# Side-chain swaps in a nanobody against adenosylmethionine decarboxylase

The target was adenosylmethionine decarboxylase from Pseudomonadota.

Target sequence: MNGLHLIADLYGCRAASPVLIDCEHLETLCVEECRDAGLTPLGAYFYQFRDENGAPAGVTGTVVLAESHLAIHTWPETGDVTLDVYVCNFSRDNGDCARQVYARVIAALNPSERVEHEVTRGRLPVEA

Starting nanobody, numbered sequentially along the chain: QVQLQESGGGLVQAGGSLRLSCAASGITISDAALAWYRQTPGKQRERIAIISIMGRTKYVDSVKGRFTISRDDAKNTMYLQMNSLIPEDTAVYYCNLSTYRSRRYLEFWGRGTQVTVSS

Backbone model:
Amino acid sequence: MNGLHLIADLYGCRAASPVLIDCEHLETLCVEECRDAGLTPLGAYFYQFRDENGAPAGVTGTVVLAESHLAIHTWPETGDVTLDVYVCNFSRDNGDCARQVYARVIAALNPSERVEHEVTRGRLPVEA
Amino acid sequence: QVQLQESGGGLVQAGGSLRLSCAASGITISDAALAWYRQTPGKQRERIAIISIMGRTKYVDSVKGRFTISRDDAKNTMYLQMNSLIPEDTAVYYCNLSTYRSRRYLEFWGRGTQVTVSS
Repeated sequence: MNGLHLIADLYGCRAASPVLIDCEHLETLCVEECRDAGLTPLGAYFYQFRDENGAPAGVTGTVVLAESHLAIHTWPETGDVTLDVYVCNFSRDNGDCARQVYARVIAALNPSERVEHEVTRGRLPVEA
Repeated sequence: QVQLQESGGGLVQAGGSLRLSCAASGITISDAALAWYRQTPGKQRERIAIISIMGRTKYVDSVKGRFTISRDDAKNTMYLQMNSLIPEDTAVYYCNLSTYRSRRYLEFWGRGTQVTVSS
């Protein structure tokens, strides 16, 4: 019925692989973490930003999940990343899956500082 | 043990074609990102074709329309079909498999196969 929205601003990320710069590496991380958590990626689109010389400069991307999504945006020059993981499924509770994906993606990005928010979205049913 | 084995390289005349194969053992390719790279002497290794983890193919501009990456999951093998070859395609070609498992990024490389395009 309700959704869980996990939101992070990450600073000074020092990932072991080029996930902040290269859209294919970031897509691989995000899709596999969703799969490992038991979510089903239905599609993904990760856009490669390039600087004026054509060199990779950052990534914005989304993983489309059944009744949910993951979205991420990177700034490799500062190591800044914005991450959100949202799940909503009236037929099951995806909250634990969302928390797992969120925690594991953040761990792989290895931030020096983070600011996090958690939002419960929608209207809880009134149970009889 | 994971191994990637390239084959199909060699000498070819300009305008010709080659098909490279990369057979994987010790790992299944079906859930991985797959790529071909090439390297000329004195330059950095360049990723030229990829099948992303979600199955989309992408190419660098210098090979678009001439090269095709593909895979055969039943044979656990990926391919690079190279058409309309030019001398600038002369390089060592490497296959690459990458995935994220058990909280780790895993990346595997073949040993490389030489492609030489004569004028």

All structures and binding effects here are model predictions, and experiments might show otherwise.

## Ile53Lys

With Ile53Lys, predicted affinity fell sharply. In the parent, this CDR2 isoleucine lay against Glu27, Thr28, Val31 and Glu32 on a target helix, whereas the candidate could not be placed reliably. Despite the nearby acids, the site probably favored a compact nonpolar group over a long, charged one.

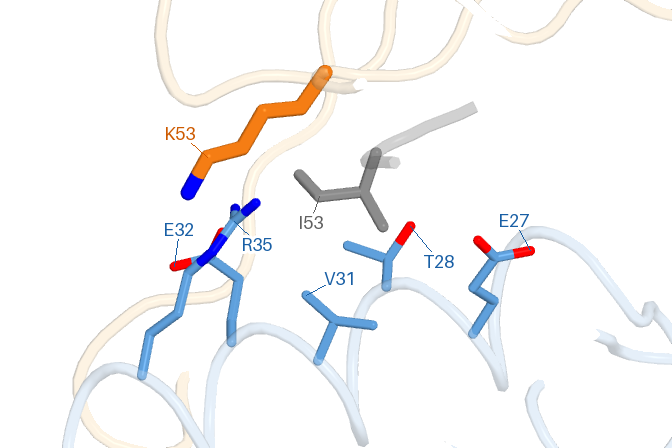
Ile53Lys overlaid on the parent's pose, with the old side chain gray, the new one orange, and target Glu27, Thr28, Val31 and Glu32 blue. Throughout, dashed lines are the polar contacts of just the one model drawn; the discussion ignores those that don't recur across predictions.

## Tyr105Arg

With Tyr105Arg, modelled binding weakened. The CDR3 tyrosine had rested against target Ser17 and His25, hydrogen-bonding to the histidine. Arginine gave no convincing binding mode, perhaps because it could not reproduce the ring's fit.

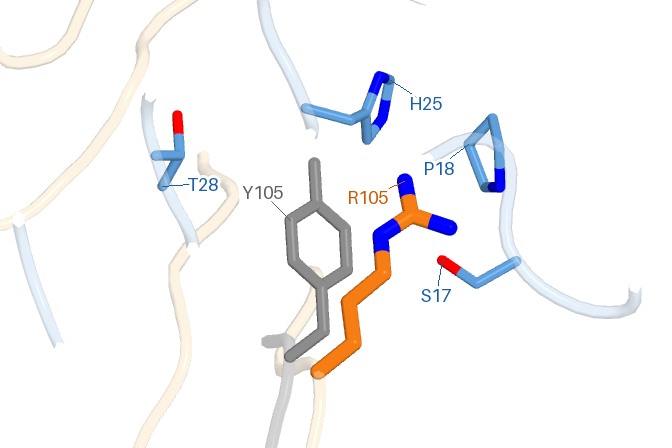
Tyr105Arg beside target Ser17, Pro18, His25 and Thr28.

## Lys58Arg

Basically, Lys58Arg pushed predicted binding upward. Arginine kept this CDR2 position's salt bridge to target Glu24 and, though it packed less there, added a hydrogen bond to the backbone of target Phe46. Its guanidinium group can serve several partners at once, which may explain the gain. This candidate became the parent.

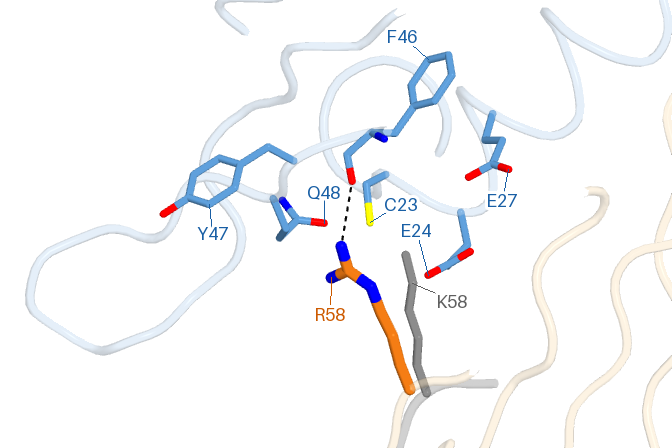
Lys58Arg near target Glu24, Glu27 and Phe46.

## Ile53Gln, Arg56His and Thr99Tyr

Together, Ile53Gln, Arg56His and Thr99Tyr appeared highly detrimental to computed binding. The parent's Ile53 had covered the target helix, while its Arg56 had paired with target Glu27 and hydrogen-bonded to the backbone of target Ala44. Thr99 in CDR3 had only grazed the helix. No dependable complex emerged, so the effects of polarity, lost charge and added bulk could not be separated.

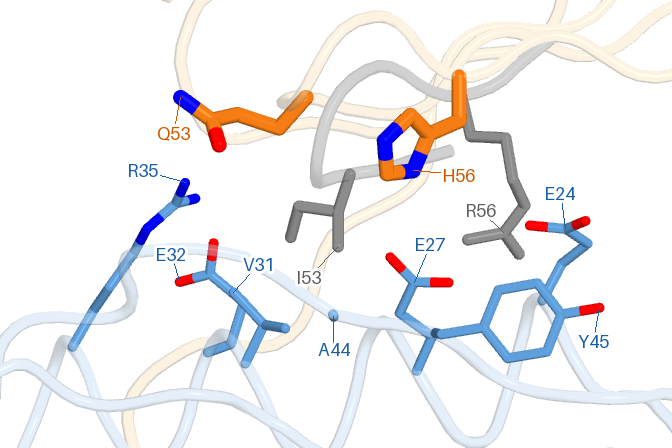
Ile53Gln and Arg56His overlaid on the parent's pose, with target Glu27, Val31, Glu32 and Ala44.

## Ala33Leu

Ala33Leu, applied to the parent, yielded a much tighter predicted binder. The CDR1 alanine had scarcely reached target Thr28, but leucine settled against Glu24, His25 and Thr28, plausibly filling spare room along the helix.

Elsewhere, binder Thr99 gained a hydrogen bond to target Glu32. Binder Tyr100 traded its packing against Glu32 for contact with target Val19 and a hydrogen bond to target Ser17. Hydrogen bonds from binder Ser52 to target Glu27 and from binder Arg58 to target Phe46 disappeared. The swap was carried forward.

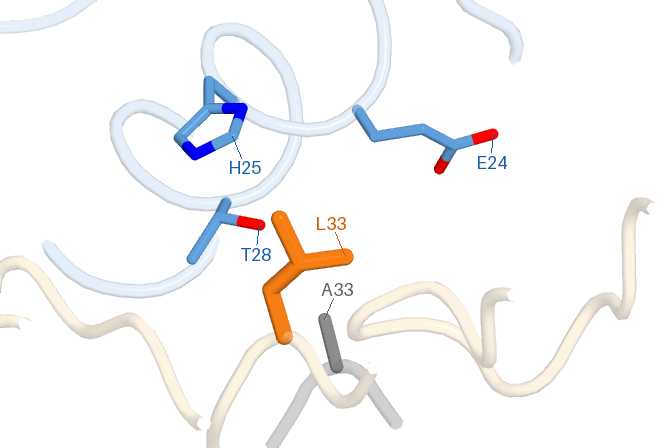
Ala33Leu beside target Glu24, His25 and Thr28.

## Arg101Pro

With Arg101Pro, computed affinity fell. This CDR3 arginine had hydrogen-bonded to target Glu32 through its backbone, whereas proline, which has no amide hydrogen, only brushed that residue. A new backbone bond from binder Arg103 to target Glu33 apparently did not compensate.

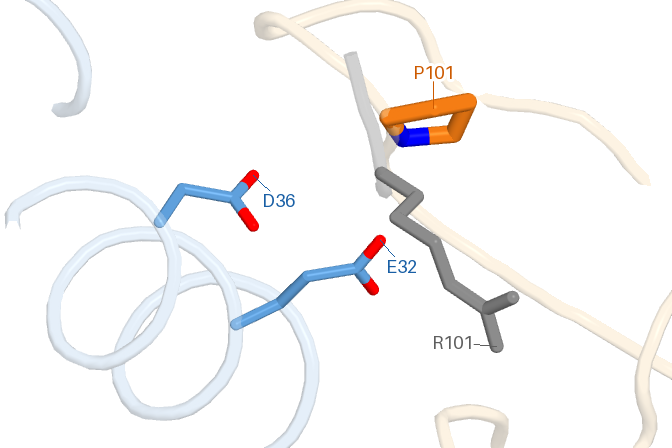
Arg101Pro near target Glu32 and Asp36.

## Leu33Pro, Ile53Val and Arg103His

With Leu33Pro, Ile53Val and Arg103His, predicted binding improved. Of leucine's target contacts, proline kept only Thr28. Valine preserved isoleucine's packing and added a backbone hydrogen bond to target Arg35. In CDR3, histidine removed a positive charge from beside target Arg104, lay against target Arg104, Ala107 and Ala108, and made a backbone hydrogen bond to target Glu33.

Meanwhile, binder Asp31 lost its salt bridge to target Arg35, and binder Arg56 and Tyr100 lost hydrogen bonds to target Ala44 and Glu32, respectively. Relief of charge repulsion was a plausible contributor, but no swap was tested alone. All three passed into the new parent.

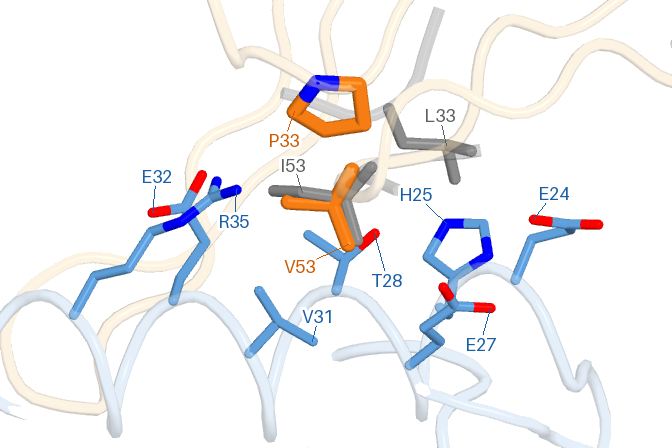
Ile53Val and Leu33Pro with target Glu27, Thr28, Val31, Glu32 and Arg35.

## Arg101Pro, Ser102Ile and Tyr105Val

The combination of Arg101Pro, Ser102Ile and Tyr105Val pushed modelled binding steeply downward. In the parent's CDR3, Arg101 now made only glancing contact, but the Ser102 backbone bonded to target Asp36 and Tyr105 engaged target Ser17 and His25. The candidate had no trustworthy placement. A distorted loop or the missing ring could have contributed.

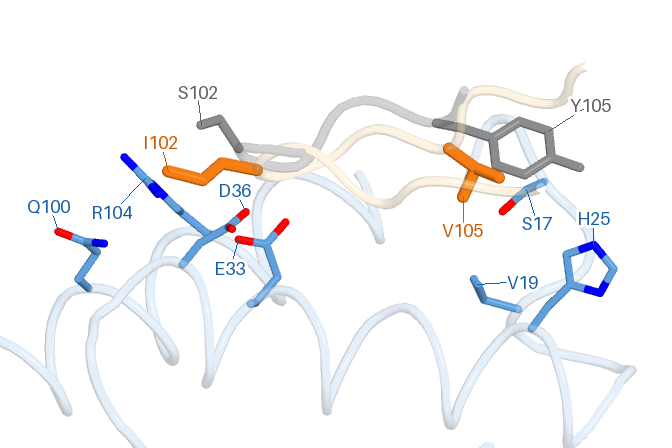
Tyr105Val and Ser102Ile overlaid on the parent's pose, with target Ser17, His25, Glu33 and Asp36.

## Pro33Ala, Ser102Ala and Tyr105Phe

Pro33Ala, Ser102Ala and Tyr105Phe together appeared detrimental to predicted binding. Binder Ala33 hardly reached target Thr28, and binder Ala102 let go of target Asp36. Phenylalanine spread across target Ser17, Val19, His25, Thr28 and Leu29 but, lacking a hydroxyl, lost the hydrogen bond to His25.

Binder Ser52 and Met54 gained contacts, while binder Val53 and Thr99 lost hydrogen bonds. Broader packing seemingly did not offset the losses, though no single swap could be blamed.

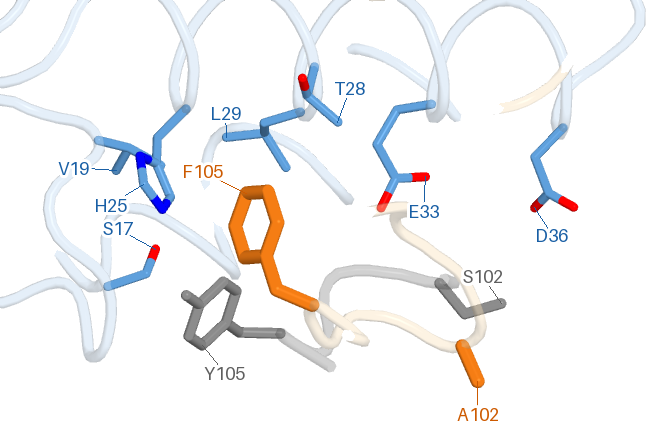
Tyr105Phe and Ser102Ala with target Ser17, Val19, His25, Leu29 and Asp36.

## Ile50Lys

Introducing Ile50Lys yielded a far looser binder in the prediction. This CDR2 isoleucine had leaned on target Glu24, and with lysine the complex was poorly defined. Binder Arg47 and Arg58 already attended that glutamate, so another positive charge may have been unwelcome.

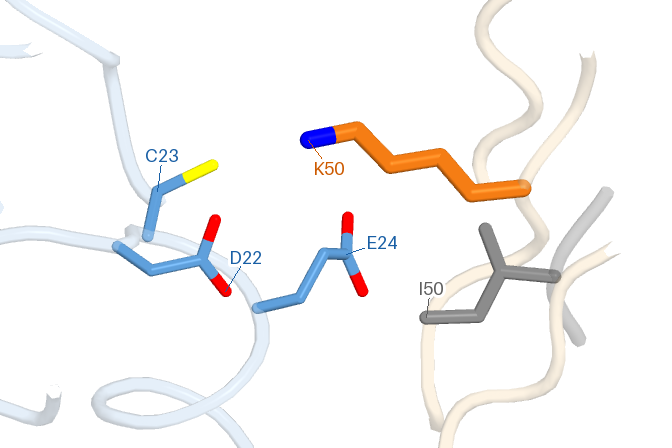
Ile50Lys near target Asp22, Cys23 and Glu24.

## Ile50Gly

With Ile50Gly, expected affinity dropped. Glycine gave up the packing against target Glu24, although binder Arg56 regained its hydrogen bond to the backbone of target Ala44. Taken with the lysine result, this suggested that nonpolar bulk was useful here.

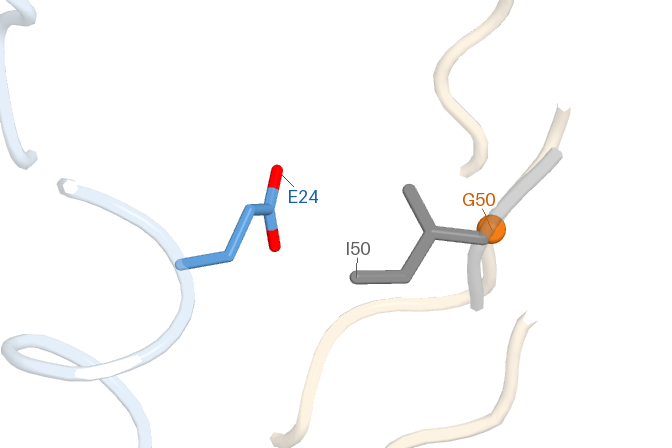
Ile50Gly beside target Glu24.

## Ser102Pro

With Ser102Pro, computed binding weakened greatly. The serine had bonded to target Asp36 through its backbone, and the candidate found no reliable orientation. Proline probably disrupted that bond or the CDR3 shape supporting it.

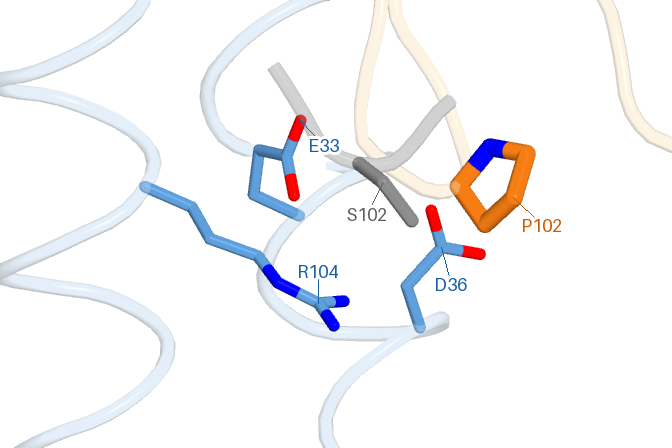
Ser102Pro overlaid on the parent's pose, with target Glu33, Asp36 and Arg104.

## Met54Tyr

Basically, Met54Tyr drove predicted binding far downward. The CDR2 methionine had nestled against target Val31, Pro41 and Gly43, where helix, loop and strand meet. Tyrosine left the binding mode uncertain, perhaps because a rigid ring could not follow that surface as a flexible chain did.

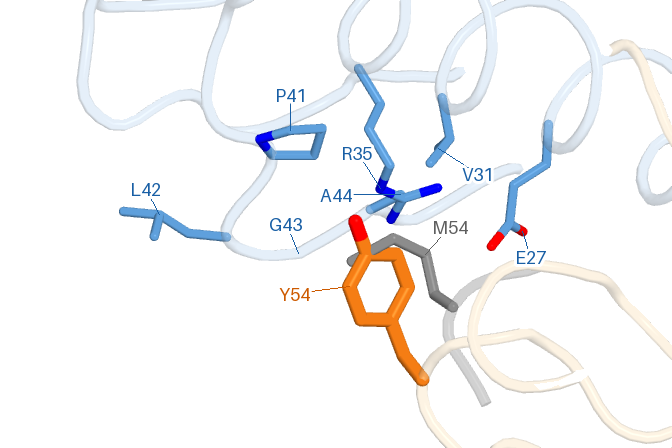
Met54Tyr among target Val31, Pro41, Leu42 and Gly43.

## Val53Tyr, Met54Tyr and Arg101Ala

Val53Tyr, Met54Tyr and Arg101Ala jointly appeared very damaging to modelled binding. Binder Tyr53 retained the helix packing and hydrogen-bonded to target Glu32. Binder Tyr54 left target Val31 and Pro41 to lie along Leu42, Gly43 and Ala44, and the alanine shed only faint contacts. These changes did not readily explain so large a loss, although Met54Tyr had already fared badly alone.

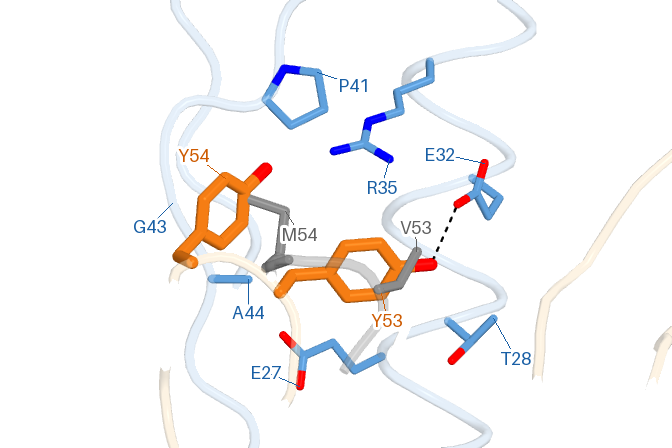
Val53Tyr and Met54Tyr with target Glu32, Arg35, Pro41, Gly43 and Ala44.

## Tyr105Ser

Tyr105Ser, applied to the parent, yielded a much looser predicted binder. Serine merely skimmed target Ser17 and no longer reached His25, and binder Val53 lost its backbone bond to target Arg35. A hydroxyl was apparently of little use without the ring to position it.

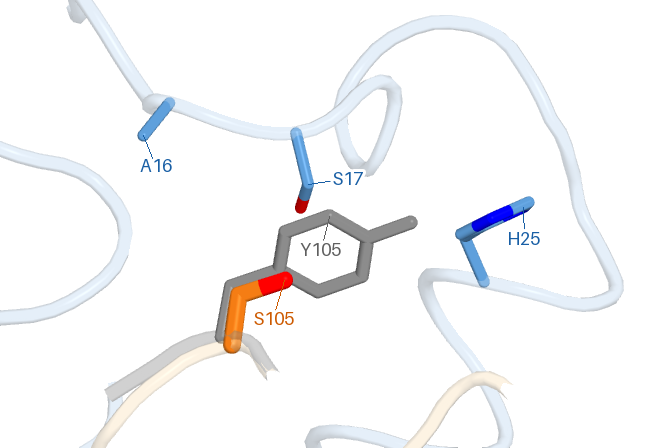
Tyr105Ser near target Ala16, Ser17 and His25.

## Tyr105Arg on the current parent

With Tyr105Arg in this background, modelled affinity fell steeply. No credible arrangement replaced the tyrosine's hold on target Ser17 and His25. Length and hydrogen-bonding capacity again seemed a poor substitute for the phenol ring.

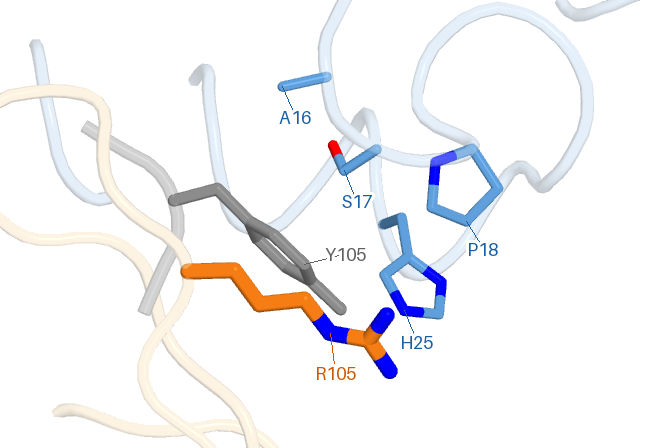
Tyr105Arg with target Ala16, Ser17, Pro18 and His25.

## Asp31Asn, Ser98Tyr and Tyr100Leu

With Asp31Asn, Ser98Tyr and Tyr100Leu, predicted binding weakened. In CDR1, Asn31 lost the backbone hydrogen bond to target Arg35. In CDR3, Tyr98 pressed against target His25 and Thr28, which serine had only grazed, and hydrogen-bonded to Thr28 and the Glu24 backbone.

Binder Leu100 kept its predecessor's packing but exchanged a hydrogen bond to target Ser17 for a backbone bond to target Glu32. Contacts also shifted elsewhere, and this mixture of gains and losses offered no clear cause.

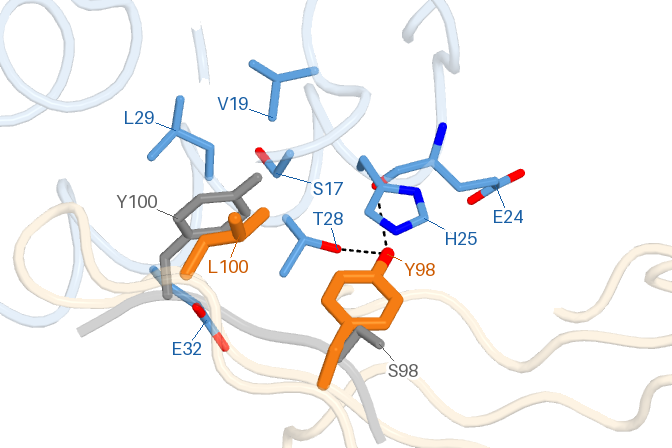
Tyr100Leu and Ser98Tyr with target Ser17, Val19, Glu24, His25, Thr28 and Glu32.

## The best design and what the target favored

The best design came from the Leu33Pro, Ile53Val and Arg103His candidate. It differed from the start by Ala33Pro, Ile53Val, Lys58Arg and Arg103His, and was predicted to bind far better, with a well-defined interface.

Its sequence: QVQLQESGGGLVQAGGSLRLSCAASGITISDAPLAWYRQTPGKQRERIAIISVMGRTRYVDSVKGRFTISRDDAKNTMYLQMNSLIPEDTAVYYCNLSTYRSHRYLEFWGRGTQVTVSS

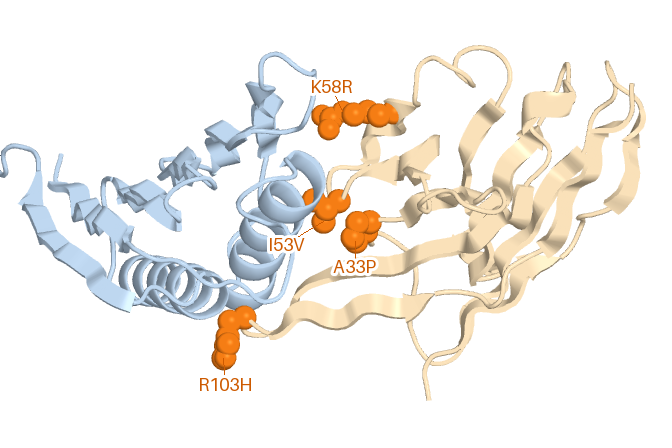
The whole complex, with the target pale blue, the binder pale orange and side chains that differ from the start as orange spheres.

The predictions favored nonpolar packing along the target's acidic helix: isoleucine at binder position 50, valine or isoleucine at 53, flexible methionine at 54, and leucine or possibly proline over alanine at 33. Positive charge suited binder Arg47 and Arg58, paired with target Asp22 and Glu24.

In CDR3, they favored tyrosine at 105, against target Ser17 and His25. The best design also used Thr99 and Tyr100 for side-chain hydrogen bonds and Ser102 and His103 for backbone ones, although the benefit of histidine was never isolated.

The predictions argued against lysine at binder positions 50 or 53 despite the neighboring acids, glycine at 50, tyrosine at 54, proline at 101 or 102, and loss of the ring at 105.